A tyrosine in a surface loop is the landmark of this site on UPF0102 protein H9690_06360, from Bacillota. Nearby runs a strand with an exposed backbone edge and several charged side chains.

Target sequence: MNNKTKGDSGERIAENYLKSKGYRIVDRNFRTREGEIDIIAANDGYLVFVEVKERFSDKYGYAAEAVGLRKQNKISQVASQYIKKYRYFDVNVRFDVIEVYFDEKRIEHIENAFDSFLRY

Starting nanobody: EVQLVESGGGLVQPGGSLRLSCAASGFPISNYYMAWFRQAPGKEREFVAESKSVRRTGYGASVVGRFTMSRDDSKNTVYLQMNSLRAEDTAVYYCAAVPSTSRTREYTYWGQGTLVTVSS

The two are predicted to dock like this:
Amino acid sequence: MNNKTKGDSGERIAENYLKSKGYRIVDRNFRTREGEIDIIAANDGYLVFVEVKERFSDKYGYAAEAVGLRKQNKISQVASQYIKKYRYFDVNVRFDVIEVYFDEKRIEHIENAFDSFLRY
Amino acid sequence: EVQLVESGGGLVQPGGSLRLSCAASGFPISNYYMAWFRQAPGKEREFVAESKSVRRTGYGASVVGRFTMSRDDSKNTVYLQMNSLRAEDTAVYYCAAVPSTSRTREYTYWGQGTLVTVSS
């Protein structure tokens, strides 16, 4: 019932975190037939595509799972569509993950969490 | 022998900044998750920040946006940049380490602590 509400809360937390670290929020919830990107931000010459993961705890699973290869591919394809649509050619890009741990009241930022599948 | 030595604590006014350091000896921090905890008088020890790698850092909700943890594996040292300090940040700050292969958050090594006092 409330997965959208929980997801929205996690995305808002991640957005506020990014702003507090000096990122400029460029776009949110960019969606295509291939998938979606939760947050698109700019920082230090990078266009940063951010996947937000909501978790209750990692107390028993310290090796937090990376974004799976299929999801990485989908995110990369959507990012390519974004770059093409808004003409962000010749821009350094980066893929980040932000994990929000509601039970532990903490956030984890993984910079450059996976390599791009972009071809150019 | 394994040691963690914190430094950089002191007295600071609200809104001010401090940078804490923790120098490790007896083990390479590259094989460890490094963390900061704090304990105010009469309170339980509180998670502040954790660095799993140079690119993967987490924060407790009470410090998100104000504190930045970093690590320099070549100097075997971690840092905590504390900005926009508030009275509730007054505590003894502890550096801690756990092997990156650990399945739990039971930190193996602890420093002696450095006192941070935020007061007018």

Every structure and every statement about binding here comes from computation, not experiment. Residues are numbered sequentially along each chain, not by an antibody scheme. The nanobody starts with CDR2 along the target's strand and all three CDRs meeting the landmark, Tyr62. All mutations are in the nanobody.

## Step 1: K52T and T104L

In CDR2, Lys52 forms salt bridges with target Asp58 and Glu108 and leans on Tyr62, which CDR3's Thr104 only grazes. Built from the starting design, the variant is predicted to be much the weaker binder. It has no reliable placement. Losing a positive charge among acidic residues is a plausible cause, though the mutations are not separated.

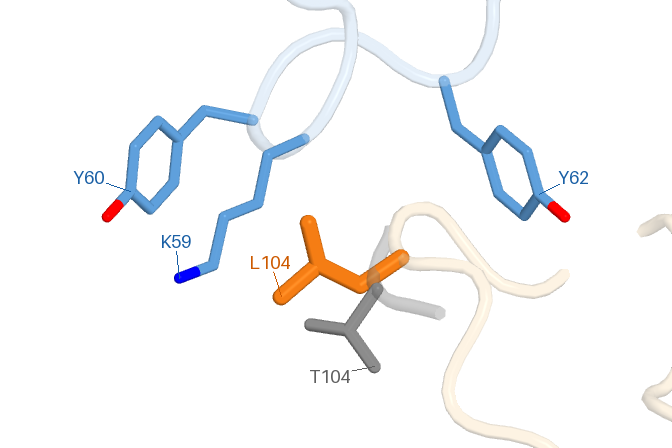
T104L overlaid on the earlier pose near Lys59, Tyr60 and Tyr62, with the old side chain gray, the new one orange and target residues blue. Each close-up shows one of several predicted models, with close polar atoms joined by dashes; the discussion ignores those that don't recur across predictions.

## Step 2: T57L and T104I

CDR2's Thr57 makes a backbone hydrogen bond with target His109, while Thr104 skims the target's Tyr62. The variant performs far worse in prediction than the running best. No convincing complex forms. Leucine could make the same backbone bond, so the contacts leave this unexplained.

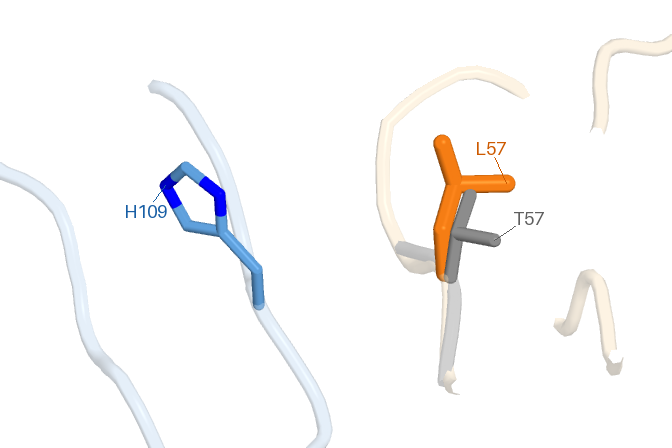
T57L beside target His109.

## Step 3: K52L and Y59R

Lys52 pairs with target Asp58 and Glu108. Tyr59, also in CDR2, rests against target Tyr17 and bonds backbone to backbone with Ile107. Predicted affinity falls sharply, and the pose becomes uncertain. Leucine cannot form salt bridges, and arginine may be repelled by nearby target Lys21; either could be responsible.

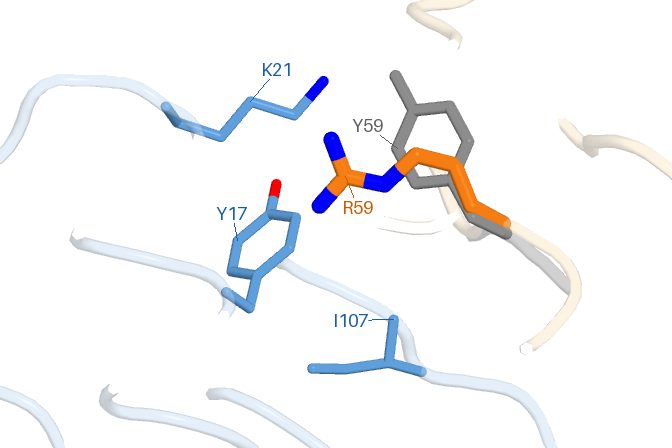
Y59R overlaid on the earlier pose, with target Tyr17, Lys21 and Ile107.

## Step 4: R56V

CDR2's Arg56 forms salt bridges with target Glu99 and Glu108 and lies across Glu108 and Ile110. The variant is modelled as the stronger binder and becomes the running best. Val56 gives up the salt bridges but keeps the packing. Binder Tyr59 now touches target Lys21, while binder Glu50 sits near the like-charged target Glu108. Valine's preference for strands may offset the lost charge.

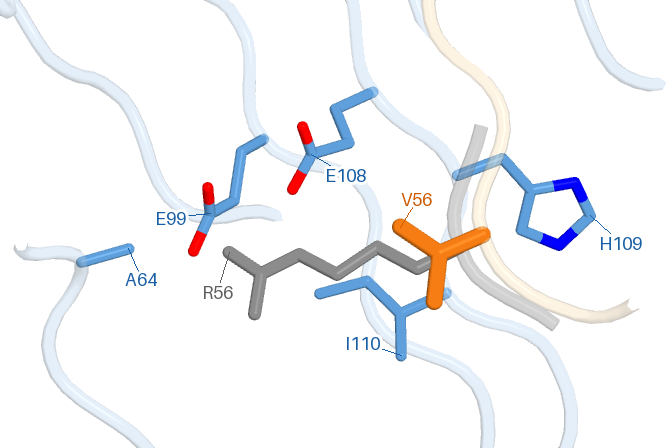
R56V with target Glu99, Glu108 and Ile110.

## Step 5: Y33H and G58A

CDR1's Tyr33 lies against target Tyr62, and CDR2's Gly58 hardly reaches target Ile107 and Glu108. The variant is predicted to outperform the running best, and both mutations carry forward. His33 retains the ring contact, while Ala58 nestles against target Arg106 and Glu108. Its methyl group may fill a small gap, but histidine could also contribute.

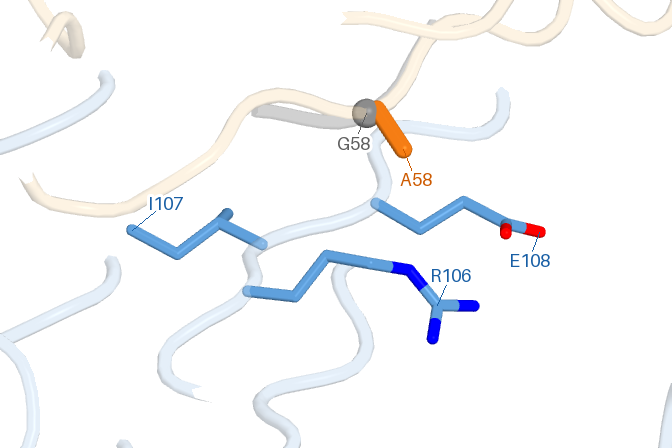
G58A with target Arg106, Ile107 and Glu108.

## Step 6: E50A and S102D

CDR2's Glu50 sits near the target's similarly charged Glu108, and CDR3's Ser102 brushes target Tyr62. Computed affinity drops steeply. Neither new residue holds a lasting contact. Glu50, which hydrogen-bonded to target Tyr62 at the start, may help more than it repels, or the added aspartate may be unwelcome.

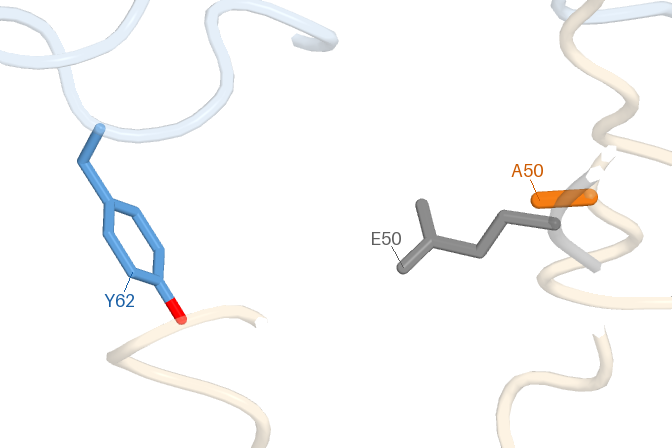
E50A near target Tyr62.

## Step 7: T57N

This mutation alone replaces Thr57, the backbone partner of target His109. The variant is expected to bind far more weakly than the running best, and it finds no dependable pose. Asparagine favors strands less than threonine does, which might matter with these particular neighbors, but the contacts offer no explanation.

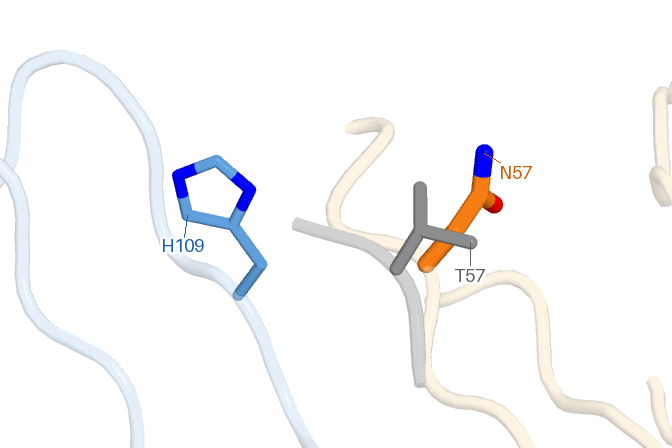
T57N beside target His109.

## Step 8: V56R and Y59D

Val56 touches target Glu108 and Ile110. Tyr59 touches target Tyr17 and Lys21 and shares a backbone bond with Ile107. The variant performs on par with the running best in prediction and is not kept. Arg56 regains its salt bridges, and Asp59 pairs with target Lys21 while keeping the backbone bond. However, framework Phe67 and Thr68 lose their hydrogen bonds to that lysine, and binder Lys52 approaches the positive target Arg106. Gains and losses seem to cancel.

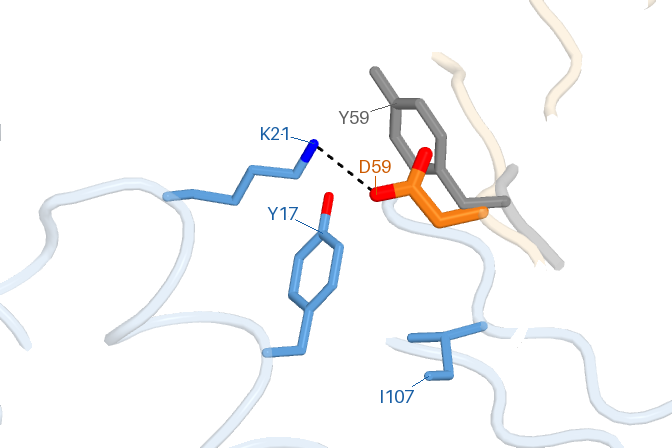
Y59D with target Tyr17, Lys21 and Ile107.

## Step 9: T57I and A58G

Thr57 bonds to the backbone of target His109, and Ala58 fits against target Arg106 and Glu108. Modelled affinity decreases greatly, with no trustworthy pose. Glycine removes the methyl contact, but earlier designs docked without it, so suspicion leans toward isoleucine or the combination.

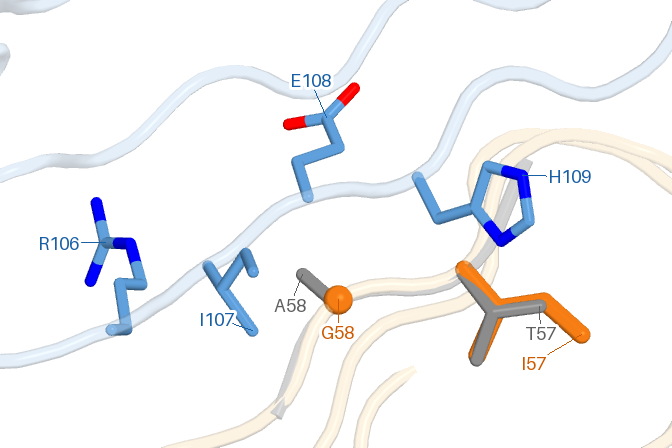
T57I and A58G along target Arg106 to His109.

## Step 10: T57I, R103K, T104S and R105S

Thr57 pairs with target His109. In CDR3, Arg103 and Thr104 lightly touch the target's Tyr62 loop, while Arg105 meets Tyr62, forms a salt bridge with target Asp58 and lies near target Arg106. The variant is by far the weaker predicted binder and cannot be placed with confidence. Shortening Arg105 may release the loop, although Ile57 also appeared in the preceding setback.

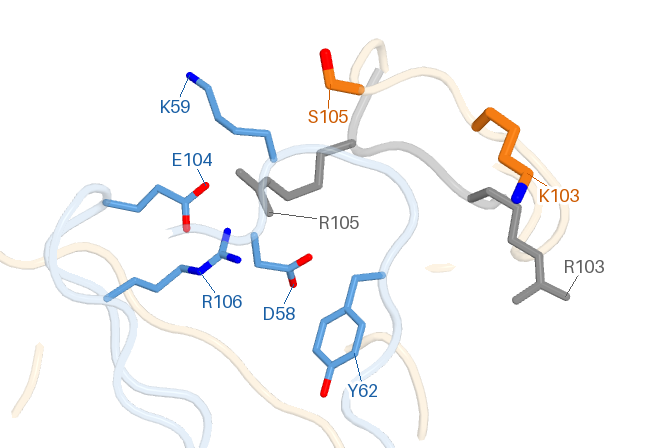
R105S and R103K with target Asp58, Tyr62, Glu104 and Arg106.

## Step 11: K52R, V56R, T57N and Y59D

In CDR2, Lys52 contacts target Tyr62 and Glu108, Val56 contacts Glu108 and Ile110, Thr57 contacts His109, and Tyr59 contacts Tyr17, Lys21 and Ile107. The variant performs better in prediction and becomes the running best.

Arg52 stays against target Tyr62 and forms salt bridges with Glu65 and Glu108. Arg56 also reaches target Glu65, Asp59 pairs with target Lys21, and Asn57 preserves the backbone bond. Binder Arg105 gains a hydrogen bond to target Gly61, while framework contacts with target Lys21 and Ile107 lapse. Only K52R and T57N distinguish this variant from step 8, so arginine's broader reach is a likely contributor. Asn57, costly alone, is accommodated here.

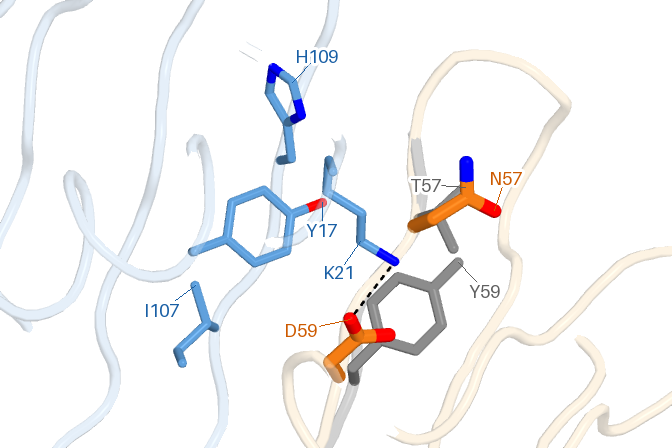
Y59D and T57N with target Tyr17, Lys21, Ile107 and His109.

## Step 12: D59P

Asp59 holds a salt bridge with target Lys21 and a backbone bond with Ile107. Predicted affinity plunges, and no well-defined complex remains. Proline lacks both the charge and a backbone NH, so it probably disrupts the strand pairing.

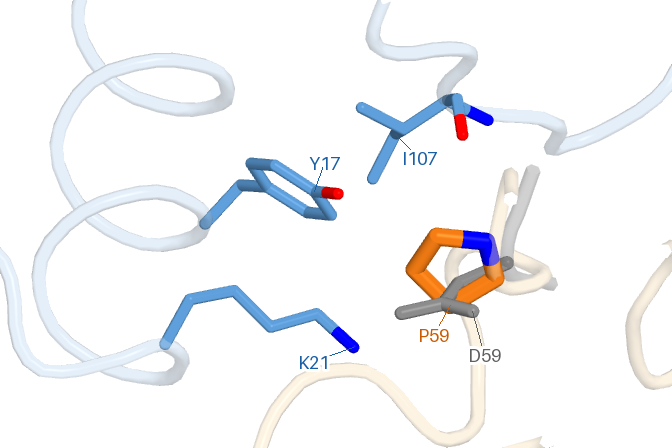
D59P overlaid on the earlier pose, with target Tyr17, Lys21 and Ile107.

## Step 13: R56Y and D59E

Arg56 pairs with target Glu65 and covers Ile110, while Asp59 engages target Lys21 and Ile107. The variant is modelled as a much weaker binder, with its placement in doubt. Uncharged valine was acceptable at 56 earlier, so tyrosine's bulk or glutamate's extra length may matter more than charge.

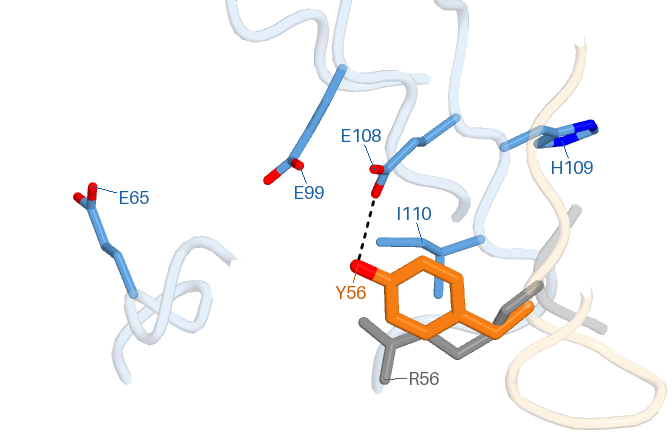
R56Y with target Glu65, Glu99, Glu108 and Ile110.

## Step 14: R52N

Arg52 rests on target Tyr62 and bridges Glu65 and Glu108. The variant's computed performance is far below the running best. Asn52 makes no persistent contact. Binder Glu50 loses its packing against target Tyr62, and binder Arg105 trades its salt bridge with target Glu104 for contact with Asp58. This isolated change suggests that position 52 needs length and positive charge, consistent with steps 1 and 3.

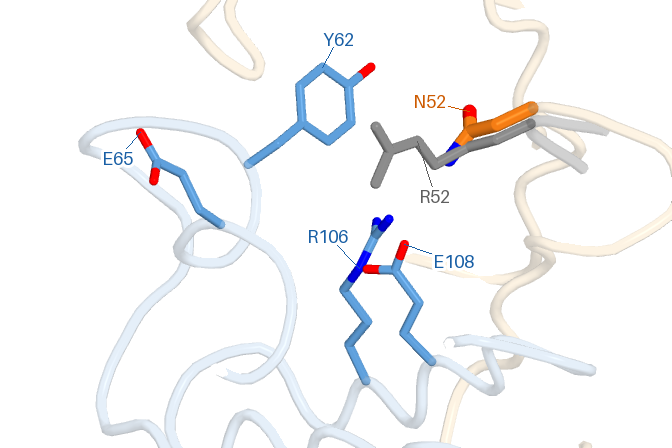
R52N with target Tyr62, Glu65, Arg106 and Glu108.

## Step 15: E50L and R55G

Glu50 hydrogen-bonds to target Tyr62 and pairs with Arg106. CDR2's Arg55 bonds to the backbone of target Glu111 and Asn112. Expected affinity declines markedly. Leu50 merely grazes target Glu108, and Gly55 has no stable contact. Binder His33 and Arg52 leave target Tyr62, and Asn57 leaves target His109. Binder Phe47 and Arg105 pick up target Glu104 and Asp58, respectively. Losing polar anchors at both positions apparently lets the nanobody slip.

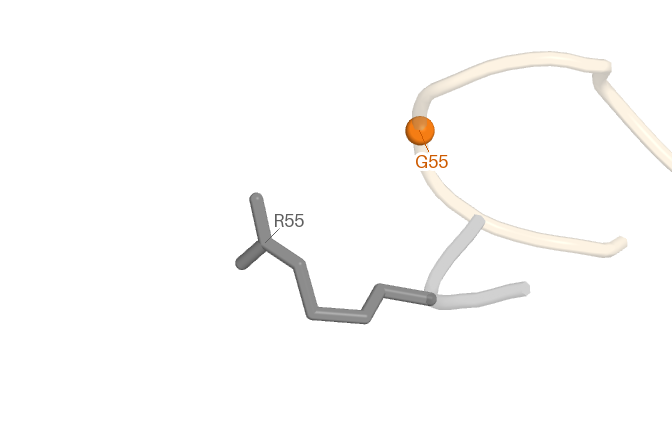
R55G, with the old binder overlaid on the new pose.

## Step 16: R55I, A58S, R105G and E106T

Arg55 holds the backbone of target Glu111 and Asn112, and Ala58 touches target Arg106 and Glu108. Arg105 grips the target's Tyr60 to Tyr62 loop and pairs with Glu104, while CDR3's Glu106 skims target Tyr60. The variant is predicted to bind much more weakly and has no credible pose. Removing the arginines probably costs hydrogen bonds at opposite ends of the site, though no mutation is isolated.

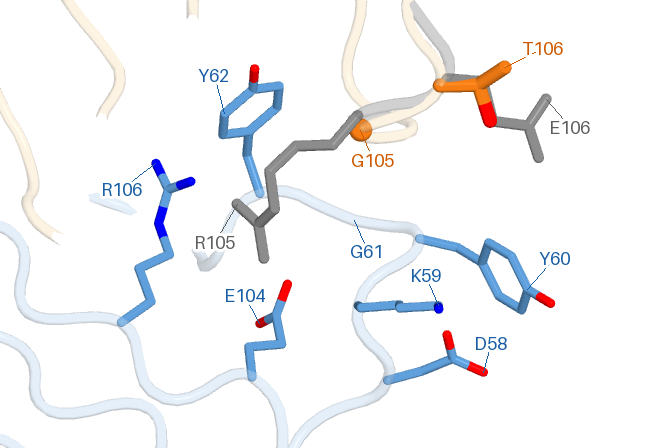
R105G and E106T overlaid on the earlier pose, with target Tyr60, Tyr62, Glu104 and Arg106.

## What the target wants

The overall best is the step 11 design, carrying Y33H, K52R, T57N, G58A and Y59D, with Arg56 restored. It has a confidently modelled interface and is predicted to bind far better than the start.

Final nanobody: EVQLVESGGGLVQPGGSLRLSCAASGFPISNYHMAWFRQAPGKEREFVAESRSVRRNADGASVVGRFTMSRDDSKNTVYLQMNSLRAEDTAVYYCAAVPSTSRTREYTYWGQGTLVTVSS

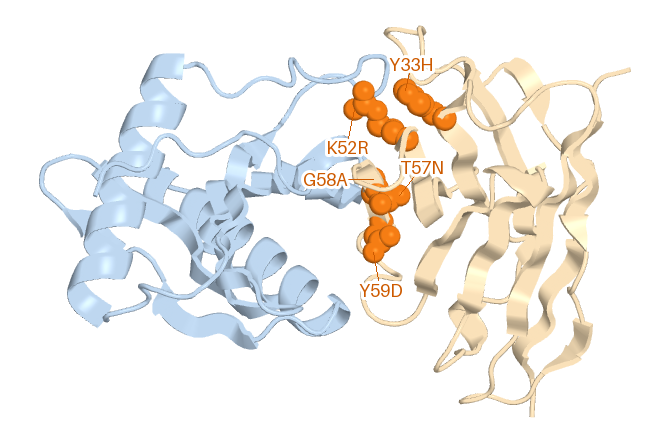
The final complex, with the target pale blue, the binder pale orange and side chains that differ from the start as orange spheres.

The predictions favor backbone pairing of binder positions 55, 57, 59 and 61 with the target strand from Glu111 to Lys105, while binder His33, Glu50, Arg52 and Arg105 surround target Tyr62. The clearest side-chain preference is for a long, positive residue at 52, facing target Glu65 and Glu108. The models also suit glutamate at 50, arginine at 55 and 105, arginine or valine at 56, a small alanine at 58, and aspartate or tyrosine at 59, near target Lys21.

They disfavor proline at 59 and neutral replacements at 52. Leucine or isoleucine at 57, tyrosine at 56, and removal of Glu50, Arg55 or Arg105 also fare poorly, though only tested alongside other mutations. Position 57 appears to depend on context: threonine serves in the earlier designs, while asparagine is favored only together with the other CDR2 changes.